Sequence edits to an antibody Fv modeled against the chaperone NapD of Azospirillum agricola

Target, NapD: MTATPETHISSLVIQHSPDRTEAVRAAASSIAGLDWCASENGKAVVTLVTASAGAVIDHIATLNAVPGVHTTTMVFHHYEPAD

Starting binder: VH: QVQLVQSGAEVKKPGASVKVSCKASGYTSLFYIDSWVRQAPGQGLEWMGVIDSFGYTAYAQKLQGRVTMTTDTSTSTAYMELRSLRSDDTAVYYCARIDFDIRLVWGQGTTVTVSS VL: DIQMTQSPSSLSASVGDRVTITCRASEDIFNQLSWYQQKPGKAPKLLIYAADKLQTGVPSRFSGSGSGTDFTLTISSLQPEDFATYYCQQDFDGATFGQGTKLEIK

Folding the sequences together gives this model.
Amino acid sequence: MTATPETHISSLVIQHSPDRTEAVRAAASSIAGLDWCASENGKAVVTLVTASAGAVIDHIATLNAVPGVHTTTMVFHHYEPAD
Amino acid sequence: QVQLVQSGAEVKKPGASVKVSCKASGYTSLFYIDSWVRQAPGQGLEWMGVIDSFGYTAYAQKLQGRVTMTTDTSTSTAYMELRSLRSDDTAVYYCARIDFDIRLVWGQGTTVTVSS
Amino acid sequence: DIQMTQSPSSLSASVGDRVTITCRASEDIFNQLSWYQQKPGKAPKLLIYAADKLQTGVPSRFSGSGSGTDFTLTISSLQPEDFATYYCQQDFDGATFGQGTKLEIK
């Protein structure tokens, strides 16, 4: 593990069945580095801090597999060297 | 219908600052992301930075230290301030917003002219 | 920083033609690429996001493809109102626009 340390910051919009909000939130909150920022009528915004771009992509796949989730869209992403 | 309305044109001297406003109407979303983009005469689009409705910001590296983006949720208005203006900051400045519906809306643009 | 290179810088085409515009990223941006249309004196209009997803209200003659570093915008049957400059934008690290492609109808 010799890669240069990085911090990746992403914003994701999760569209899901409105009656699945609590289950989706619980599943999302179990992801390390994820903060549940806002939720409204089957739409949720999360921020995600990860050590790599691949981790962001993997977490999107995890969220898409949660029952009741229709889409997960990355609407912002930035990375910088870790301090 | 959702609209973003920007403040009027500005003429500034080198070394001054400019603050452009972007007021949203028809929005009720809890979360949105505002981007600021500029376009110099005859040139392409240049991303300046972003601010979300919770106050998180990220700026283009070239503008770090000269730009500040803020939001006032009580008036649904975003602001972009560019300091230490130079003649190559002459451009049309746009705000753009993405919300929960993954809809992208642009303001009409604000012309900023920097000349002596 | 991630640089975006569009090709061609300009092109002329006739109504009904199939037009392709390409965009190459300097590094892997996965599917984080958008296509915009801008007409003179107007703000840009989003056409395609996430490489291949059509924005609501955009005619189906517009399509996007690609992943990784190479992306394509296609207009399947060019219409007179498609005269514009087209930009790609990555949003994987900050955001960077390509230099633009001016499409002229002839």

The site is a stretch of NapD strands beside a helix. In the starting complex, heavy F31, F54 and F100 lie against target C37, A38, E40 and V45, and heavy D101 forms a salt bridge with target K43. Other heavy-chain residues cover target I9, V13, T73, V75 and F76. The light chain meets target M74, H77 and Y79, along with A53 and I57 on the helix.

Binder residues are marked heavy or light, and unmarked residues belong to the target. Numbering runs sequentially along each chain and follows no antibody scheme. Each trial modifies the best design so far, called the parent sequence. All structures and binding effects are computed, and experiments might show otherwise.

Trial 1. Heavy L30G with light D91G is predicted to leave affinity about intact. Heavy L30 only grazes target A38, and the glycine grazes E40 instead, while light position 91 stays at the margin of H77. Light F92 gains packing on Y79, and light Q32 loses its hydrogen bond to the M74 backbone. Neither deleted side chain has much contact to give up, which may explain the tolerance. The edits are not kept.

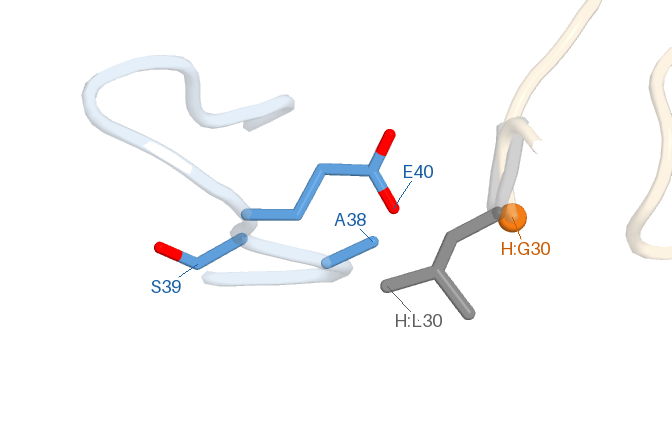
Heavy L30G near target A38, S39 and E40, with the old side chain gray, the new one orange and target residues blue, as in all close-ups. These views use one predicted model apiece and draw its polar contacts as dashes; the discussion ignores those that don't recur across predictions.

Trial 2. With light F92W and light G94A, the modeled grip on the target tightens. The tryptophan in CDR-L3 retains the phenylalanine's packing on A53 and H77 and its backbone hydrogen bond to H77, and also reaches M74. Light G94 brushes H77, whereas the alanine has no stable contact. A larger ring bridging helix and strand is a plausible source of the gain, although the edits are not separated. Both enter the parent sequence.

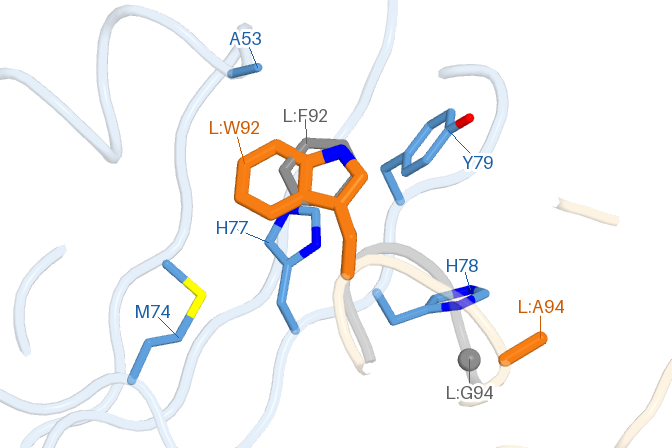
Light F92W and light G94A with target A53, M74, H77, H78 and Y79.

Trial 3. The modeled complex suggests that heavy F31W with heavy I102L tightens binding relative to the parent sequence. In CDR-H1, the tryptophan adds V13 to the V45 and V75 already covered by phenylalanine. In CDR-H3, leucine rests on V13 and T73 just as isoleucine does. Heavy L30 also settles against E40, and heavy I33 shifts from V75 to F76. The broad indole probably buries the target's valines more fully, though the leucine may contribute. Both edits are carried forward.

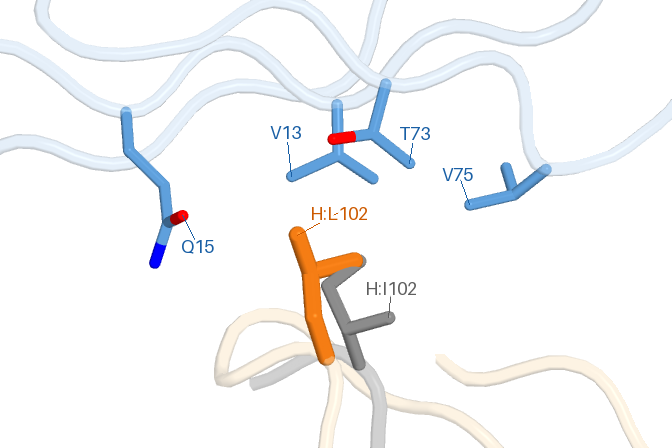
Heavy I102L with target V13, Q15, T73 and V75.

Trial 4. The binder bearing heavy Y27M and light W92F is expected to hold the target less well than the parent sequence. Heavy Y27 in CDR-H1 skims E40, and methionine finds no lasting contact. Phenylalanine at light 92 keeps the tryptophan's partners, A53, M74 and H77, so the contacts do not explain the decline. Together with trial 2, however, the result suggests a preference for the larger ring. Both edits are discarded.

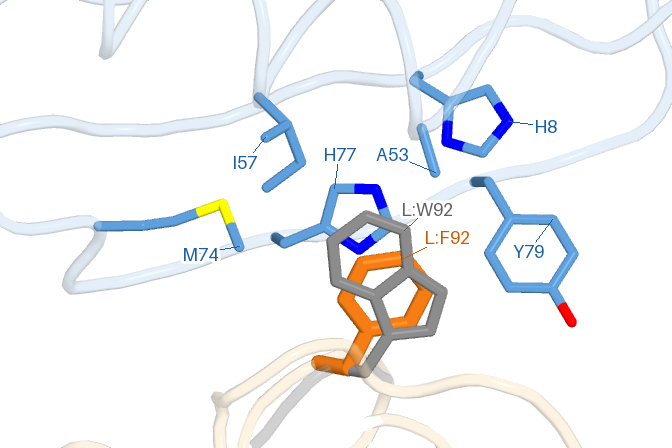
Light W92F with target H8, A53, I57, M74, H77 and Y79.

Trial 5. Heavy F100K and light F30L make the Fv bind far worse in the prediction. Heavy F100 in CDR-H3 spreads over A38, E40, K43, A44 and V45. Lysine keeps only E40 and K43, though it forms a salt bridge with E40. In CDR-L1, leucine retains I57 but loses A53. The new charge pair seems a poor exchange for covering nonpolar surface, but the light edit may share the blame. The parent sequence stands.

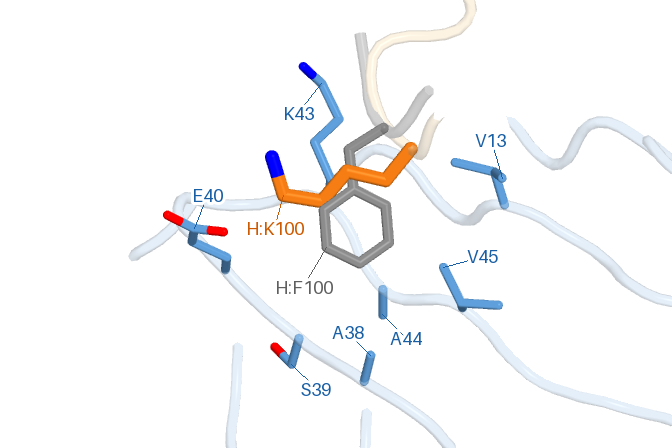
Heavy F100K with target A38, E40, K43, A44 and V45.

Trial 6. Heavy D101N with light F30Y seems, in the model, to preserve affinity. The asparagine in CDR-H3 gives up the salt bridge to K43 and stays only just within its reach. Tyrosine at light 30 lies on A53 and I57 as phenylalanine does. Unless the edits offset each other, the salt bridge is worth little, as is common where water competes for charged groups. Neither edit is adopted.

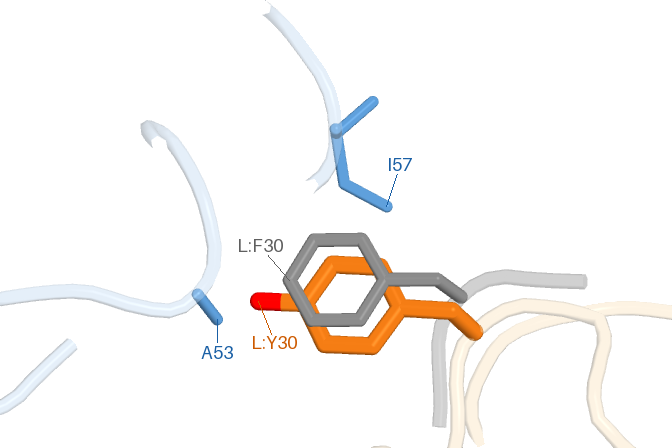
Light F30Y beside target A53 and I57.

Trial 7. The computed hold of the variant carrying heavy I33M and light F30Y strengthens. Methionine in CDR-H1 contacts V75 where isoleucine contacts F76, and heavy F54 gains V45. The tyrosine again preserves the helix contacts with A53 and I57. Since it brings no evident gain in trial 6, the flexible methionine is the likelier contributor, perhaps by fitting better among its nonpolar neighbors. Both edits join the parent sequence.

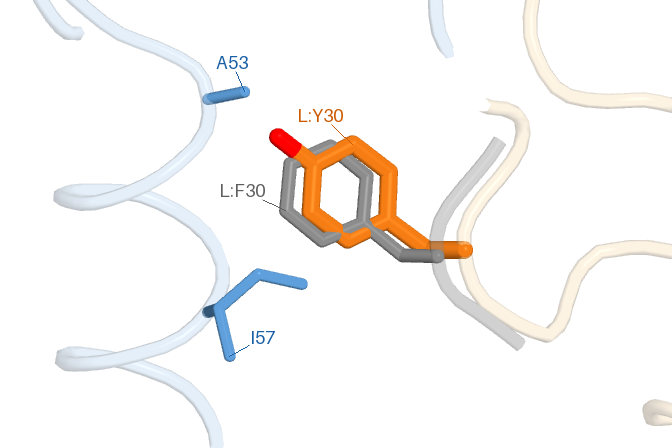
Light F30Y with the target helix residues A53 and I57.

Trial 8. Modeling indicates that heavy F100M with light D93H does not appreciably change binding. Methionine covers everything the phenylalanine does and adds S39. Histidine in CDR-L3 loses the aspartate's hydrogen bond to H78, but keeps the packing on H78 and Y79 and the bond to the Y79 backbone. Heavy W31, M33 and F54 lose contact with V13, V75 and V45, respectively, at no clear net cost. Heavy position 100 apparently accepts a nonpolar side chain without a ring. The parent sequence is unchanged.

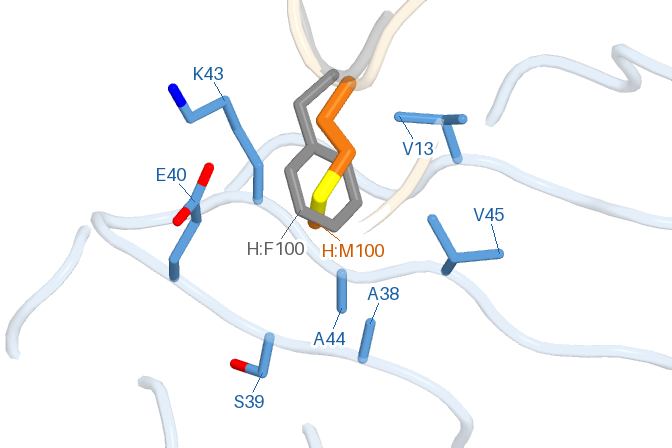
Heavy F100M with target A38, S39, E40, K43, A44 and V45.

Trial 9. The binder with heavy A58S and light Y30H is predicted to hold the target about as well as the parent sequence. Serine in CDR-H2 sits against F76 just as alanine does. Histidine at light 30 keeps I57 and releases A53, suggesting that a ring on I57 can suffice there. The edits are set aside.

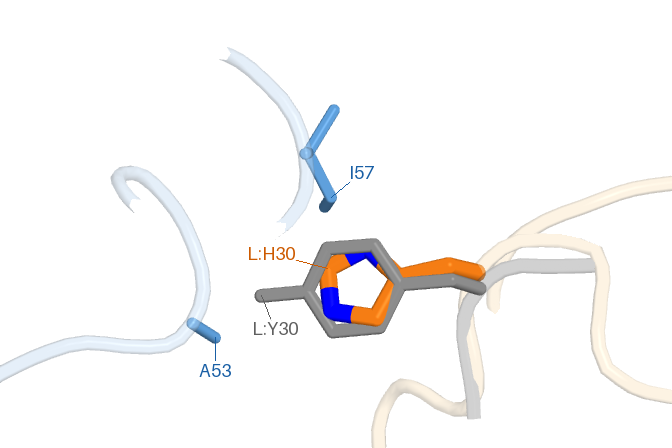
Light Y30H beside target A53 and I57.

Trial 10. Heavy Y56N and light W92V make computed binding much weaker. At heavy 56 in CDR-H2, neither residue has a persistent target contact. Valine at light 92 keeps the backbone hydrogen bond to H77 but forfeits all the packing on A53, M74, H77 and Y79. Heavy M33 and F54 also lose contacts, and new ones between light Y30 and target G54 do not compensate. Valine is most likely too short to span the surface that tryptophan covers. Both edits are dropped.

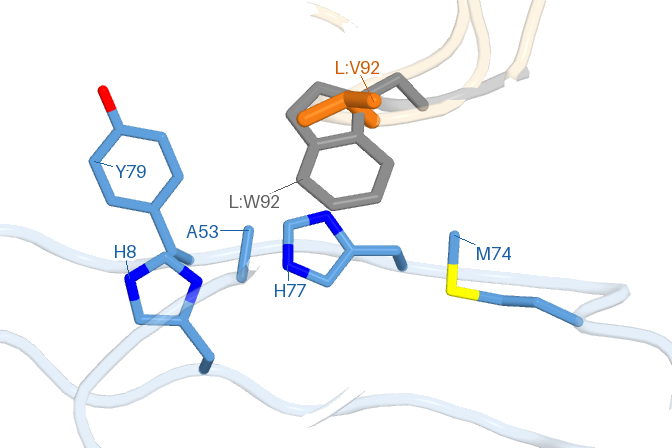
Light W92V with target H8, A53, M74, H77 and Y79.

Trial 11. Heavy F100L with light D91P appears to leave predicted affinity much as it is. Leucine exchanges A38 for V13, retains E40, K43, A44 and V45, and makes a backbone hydrogen bond to Q15. Proline in CDR-L3 rests on M74, whereas the aspartate only grazes H77. Elsewhere, gains such as heavy L102 on Q15 accompany losses such as the hydrogen bond from light E27 to Y79. Another sizable nonpolar residue thus seems adequate at heavy 100. The parent sequence is retained.

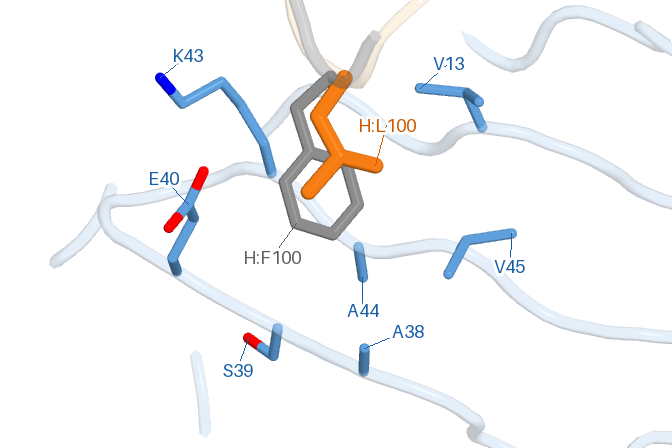
Heavy F100L with target V13, A38, E40, K43, A44 and V45.

Trial 12. With light Y30Q and light D93H, the modeled grip loosens. Glutamine loses A53 and scarcely reaches I57. Histidine keeps its contacts with Y79 but here loses both the packing and the hydrogen bond to H78, and heavy M33 leaves V75. Because light D93H is tolerated in trial 8, the likelier cause is a flexible polar side chain replacing a ring on the nonpolar helix face. The fuller loss of H78 may add to it. Neither edit is kept.

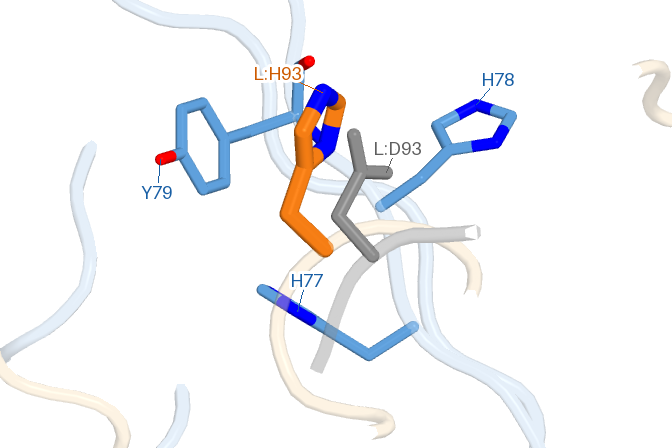
Light D93H with target H77, H78 and Y79.

Trial 13. The modeled complex suggests that heavy F100Y with light D93E binds about as tightly as the parent sequence. Tyrosine preserves the phenylalanine's packing and adds hydrogen bonds, one to the S39 backbone and one from its own backbone to Q15. Glutamate reproduces the aspartate's contacts with H78 and Y79. The extra hydrogen bonds may simply replace bonds to water, yielding no net benefit. The edits are not carried forward.

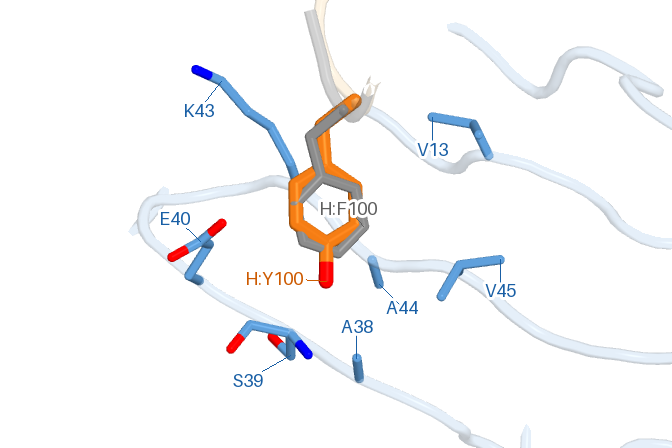
Heavy F100Y with target A38, S39, E40, K43, A44 and V45.

Trial 14. The binder bearing heavy A58H and heavy I98L is expected to hold the target better than the parent sequence. Histidine keeps the alanine's contact with F76 and extends to H78, where it packs and forms a hydrogen bond. In CDR-H3, heavy I98 has no stable contact, but leucine, branching farther from the backbone, reaches V75. Heavy F100 shifts from A38 to V13, heavy F54 moves from C37 to A38, and heavy L30 gains a backbone hydrogen bond to E40. Either edit could help by filling unused space, and both enter the parent sequence.

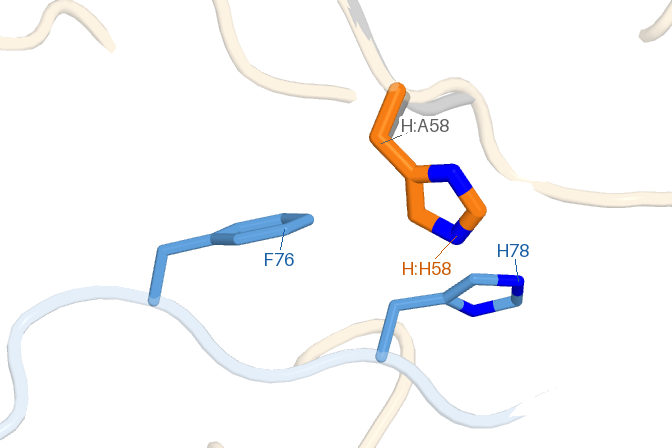
Heavy A58H with target F76 and H78.

Trial 15. Heavy H58N and heavy F100I make little difference to predicted binding. Asparagine stays on F76 but loses H78 entirely. Isoleucine retains E40, K43 and V45 while releasing V13 and A44, and heavy Y27 gains a hydrogen bond to E40. The contact from heavy 58 to H78 therefore looks dispensable, which indirectly points to heavy I98L as the more useful edit of trial 14. The parent sequence stays in place.

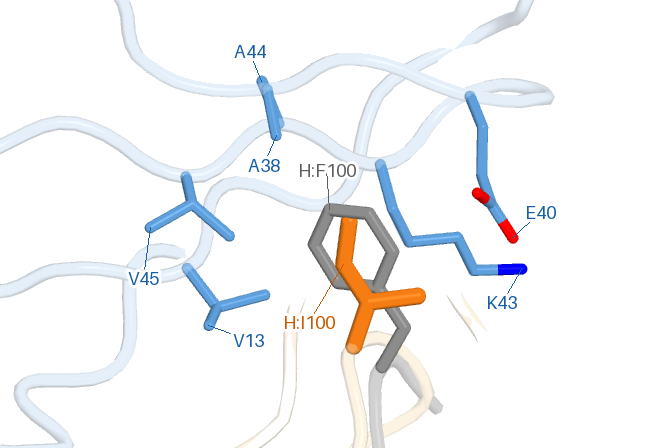
Heavy F100I with target V13, A38, E40, K43, A44 and V45.

Trial 16. Heavy W31I with heavy F100H is predicted to diminish affinity sharply. Isoleucine keeps V45 and picks up A38, but abandons V13 and V75. Histidine holds only K43, losing V13, E40, A44 and V45, and heavy L30 detaches from E40 as well. Both edits withdraw cover from the same group of valines, so their shares cannot be separated. At heavy 100, a polar ring appears to be no substitute for nonpolar bulk. Both edits are discarded.

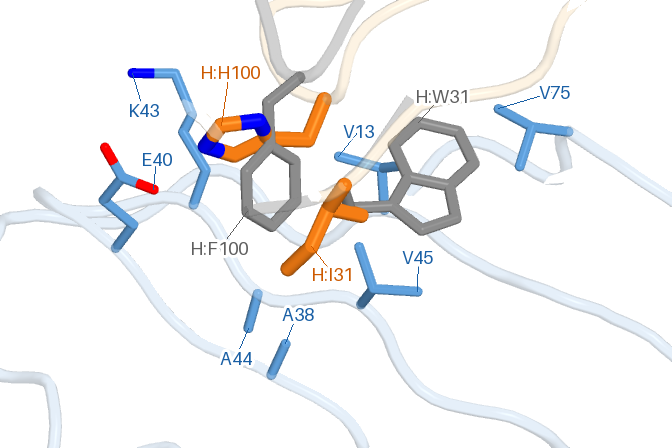
Heavy F100H and heavy W31I with target V13, A38, E40, K43, A44, V45 and V75.

Trial 17. The computed grip of the variant with heavy V50I and light Y30W neither tightens nor loosens appreciably. Isoleucine in CDR-H2 meets F76 as valine does. Tryptophan stays on I57 and trades A53 for I60 farther along the helix. Added bulk seems to be accommodated at both positions without improving the fit. Neither edit is adopted.

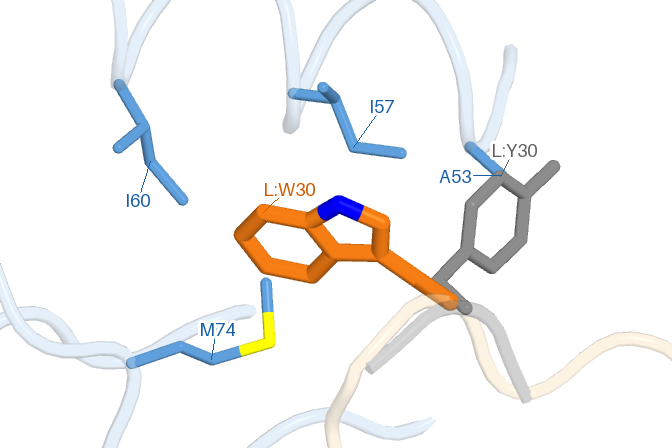
Light Y30W with target A53, I57, I60 and M74.

Trial 18. In the modeled complex, light Y30F with light D91V leaves binding essentially unchanged. Phenylalanine keeps A53 and I57, suggesting that the tyrosine hydroxyl matters little. Valine loses the aspartate's glancing contact with H77, and its tolerance agrees with that of glycine and proline at light 91. The parent sequence is retained.

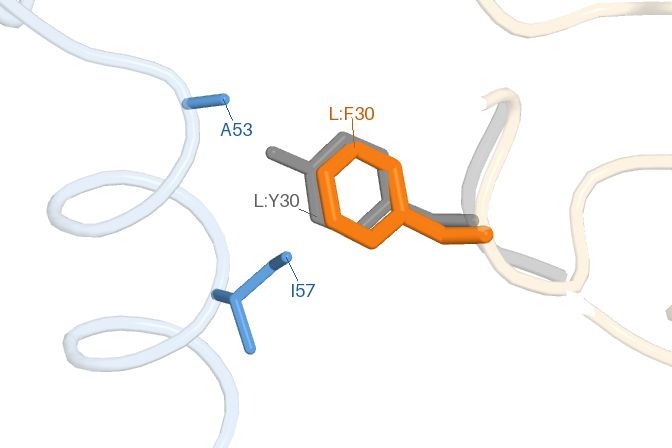
Light Y30F beside target A53 and I57.

The best design is that of trial 14. It carries heavy F31W, I33M, A58H, I98L and I102L, together with light F30Y, F92W and G94A. It is predicted to bind far better than the starting Fv, and its interface is modeled with confidence.

Final binder: VH: QVQLVQSGAEVKKPGASVKVSCKASGYTSLWYMDSWVRQAPGQGLEWMGVIDSFGYTHYAQKLQGRVTMTTDTSTSTAYMELRSLRSDDTAVYYCARLDFDLRLVWGQGTTVTVSS VL: DIQMTQSPSSLSASVGDRVTITCRASEDIYNQLSWYQQKPGKAPKLLIYAADKLQTGVPSRFSGSGSGTDFTLTISSLQPEDFATYYCQQDWDAATFGQGTKLEIK

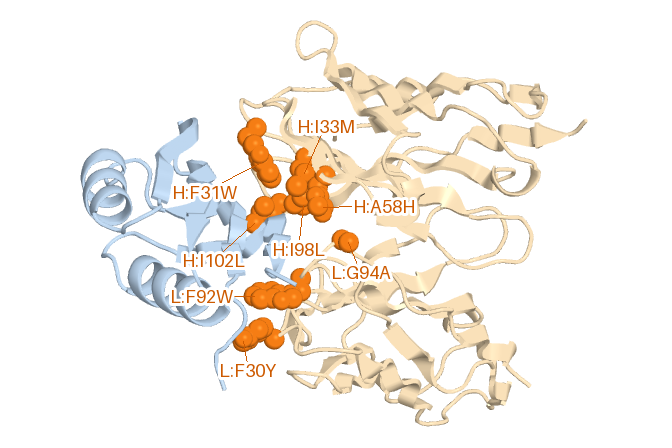
The whole final complex, with the target pale blue, the binder pale orange and side chains that differ from the start as orange spheres.

The predictions favor broad nonpolar cover of target V13, V45 and V75. Tryptophan at heavy 31 spans this patch, supported by methionine at heavy 33 and leucines at heavy 98 and 102. Heavy 100 is best given a sizable, largely nonpolar side chain that reaches V45, with phenylalanine, tyrosine, methionine, leucine and isoleucine faring similarly. Heavy 50 and 58 cover F76 and allow some variation. Toward the helix, the predictions favor tryptophan at light 92, across A53, M74, H77 and Y79, and an aromatic ring at light 30 against I57. Light 91 is permissive, and extra hydrogen bonds or salt bridges bring no consistent predicted gain.

The choices to avoid are lysine or histidine at heavy 100, smaller residues at heavy 31 or light 92, and leucine or glutamine at light 30. Because every trial pairs two edits, each of these single-position preferences remains an inference.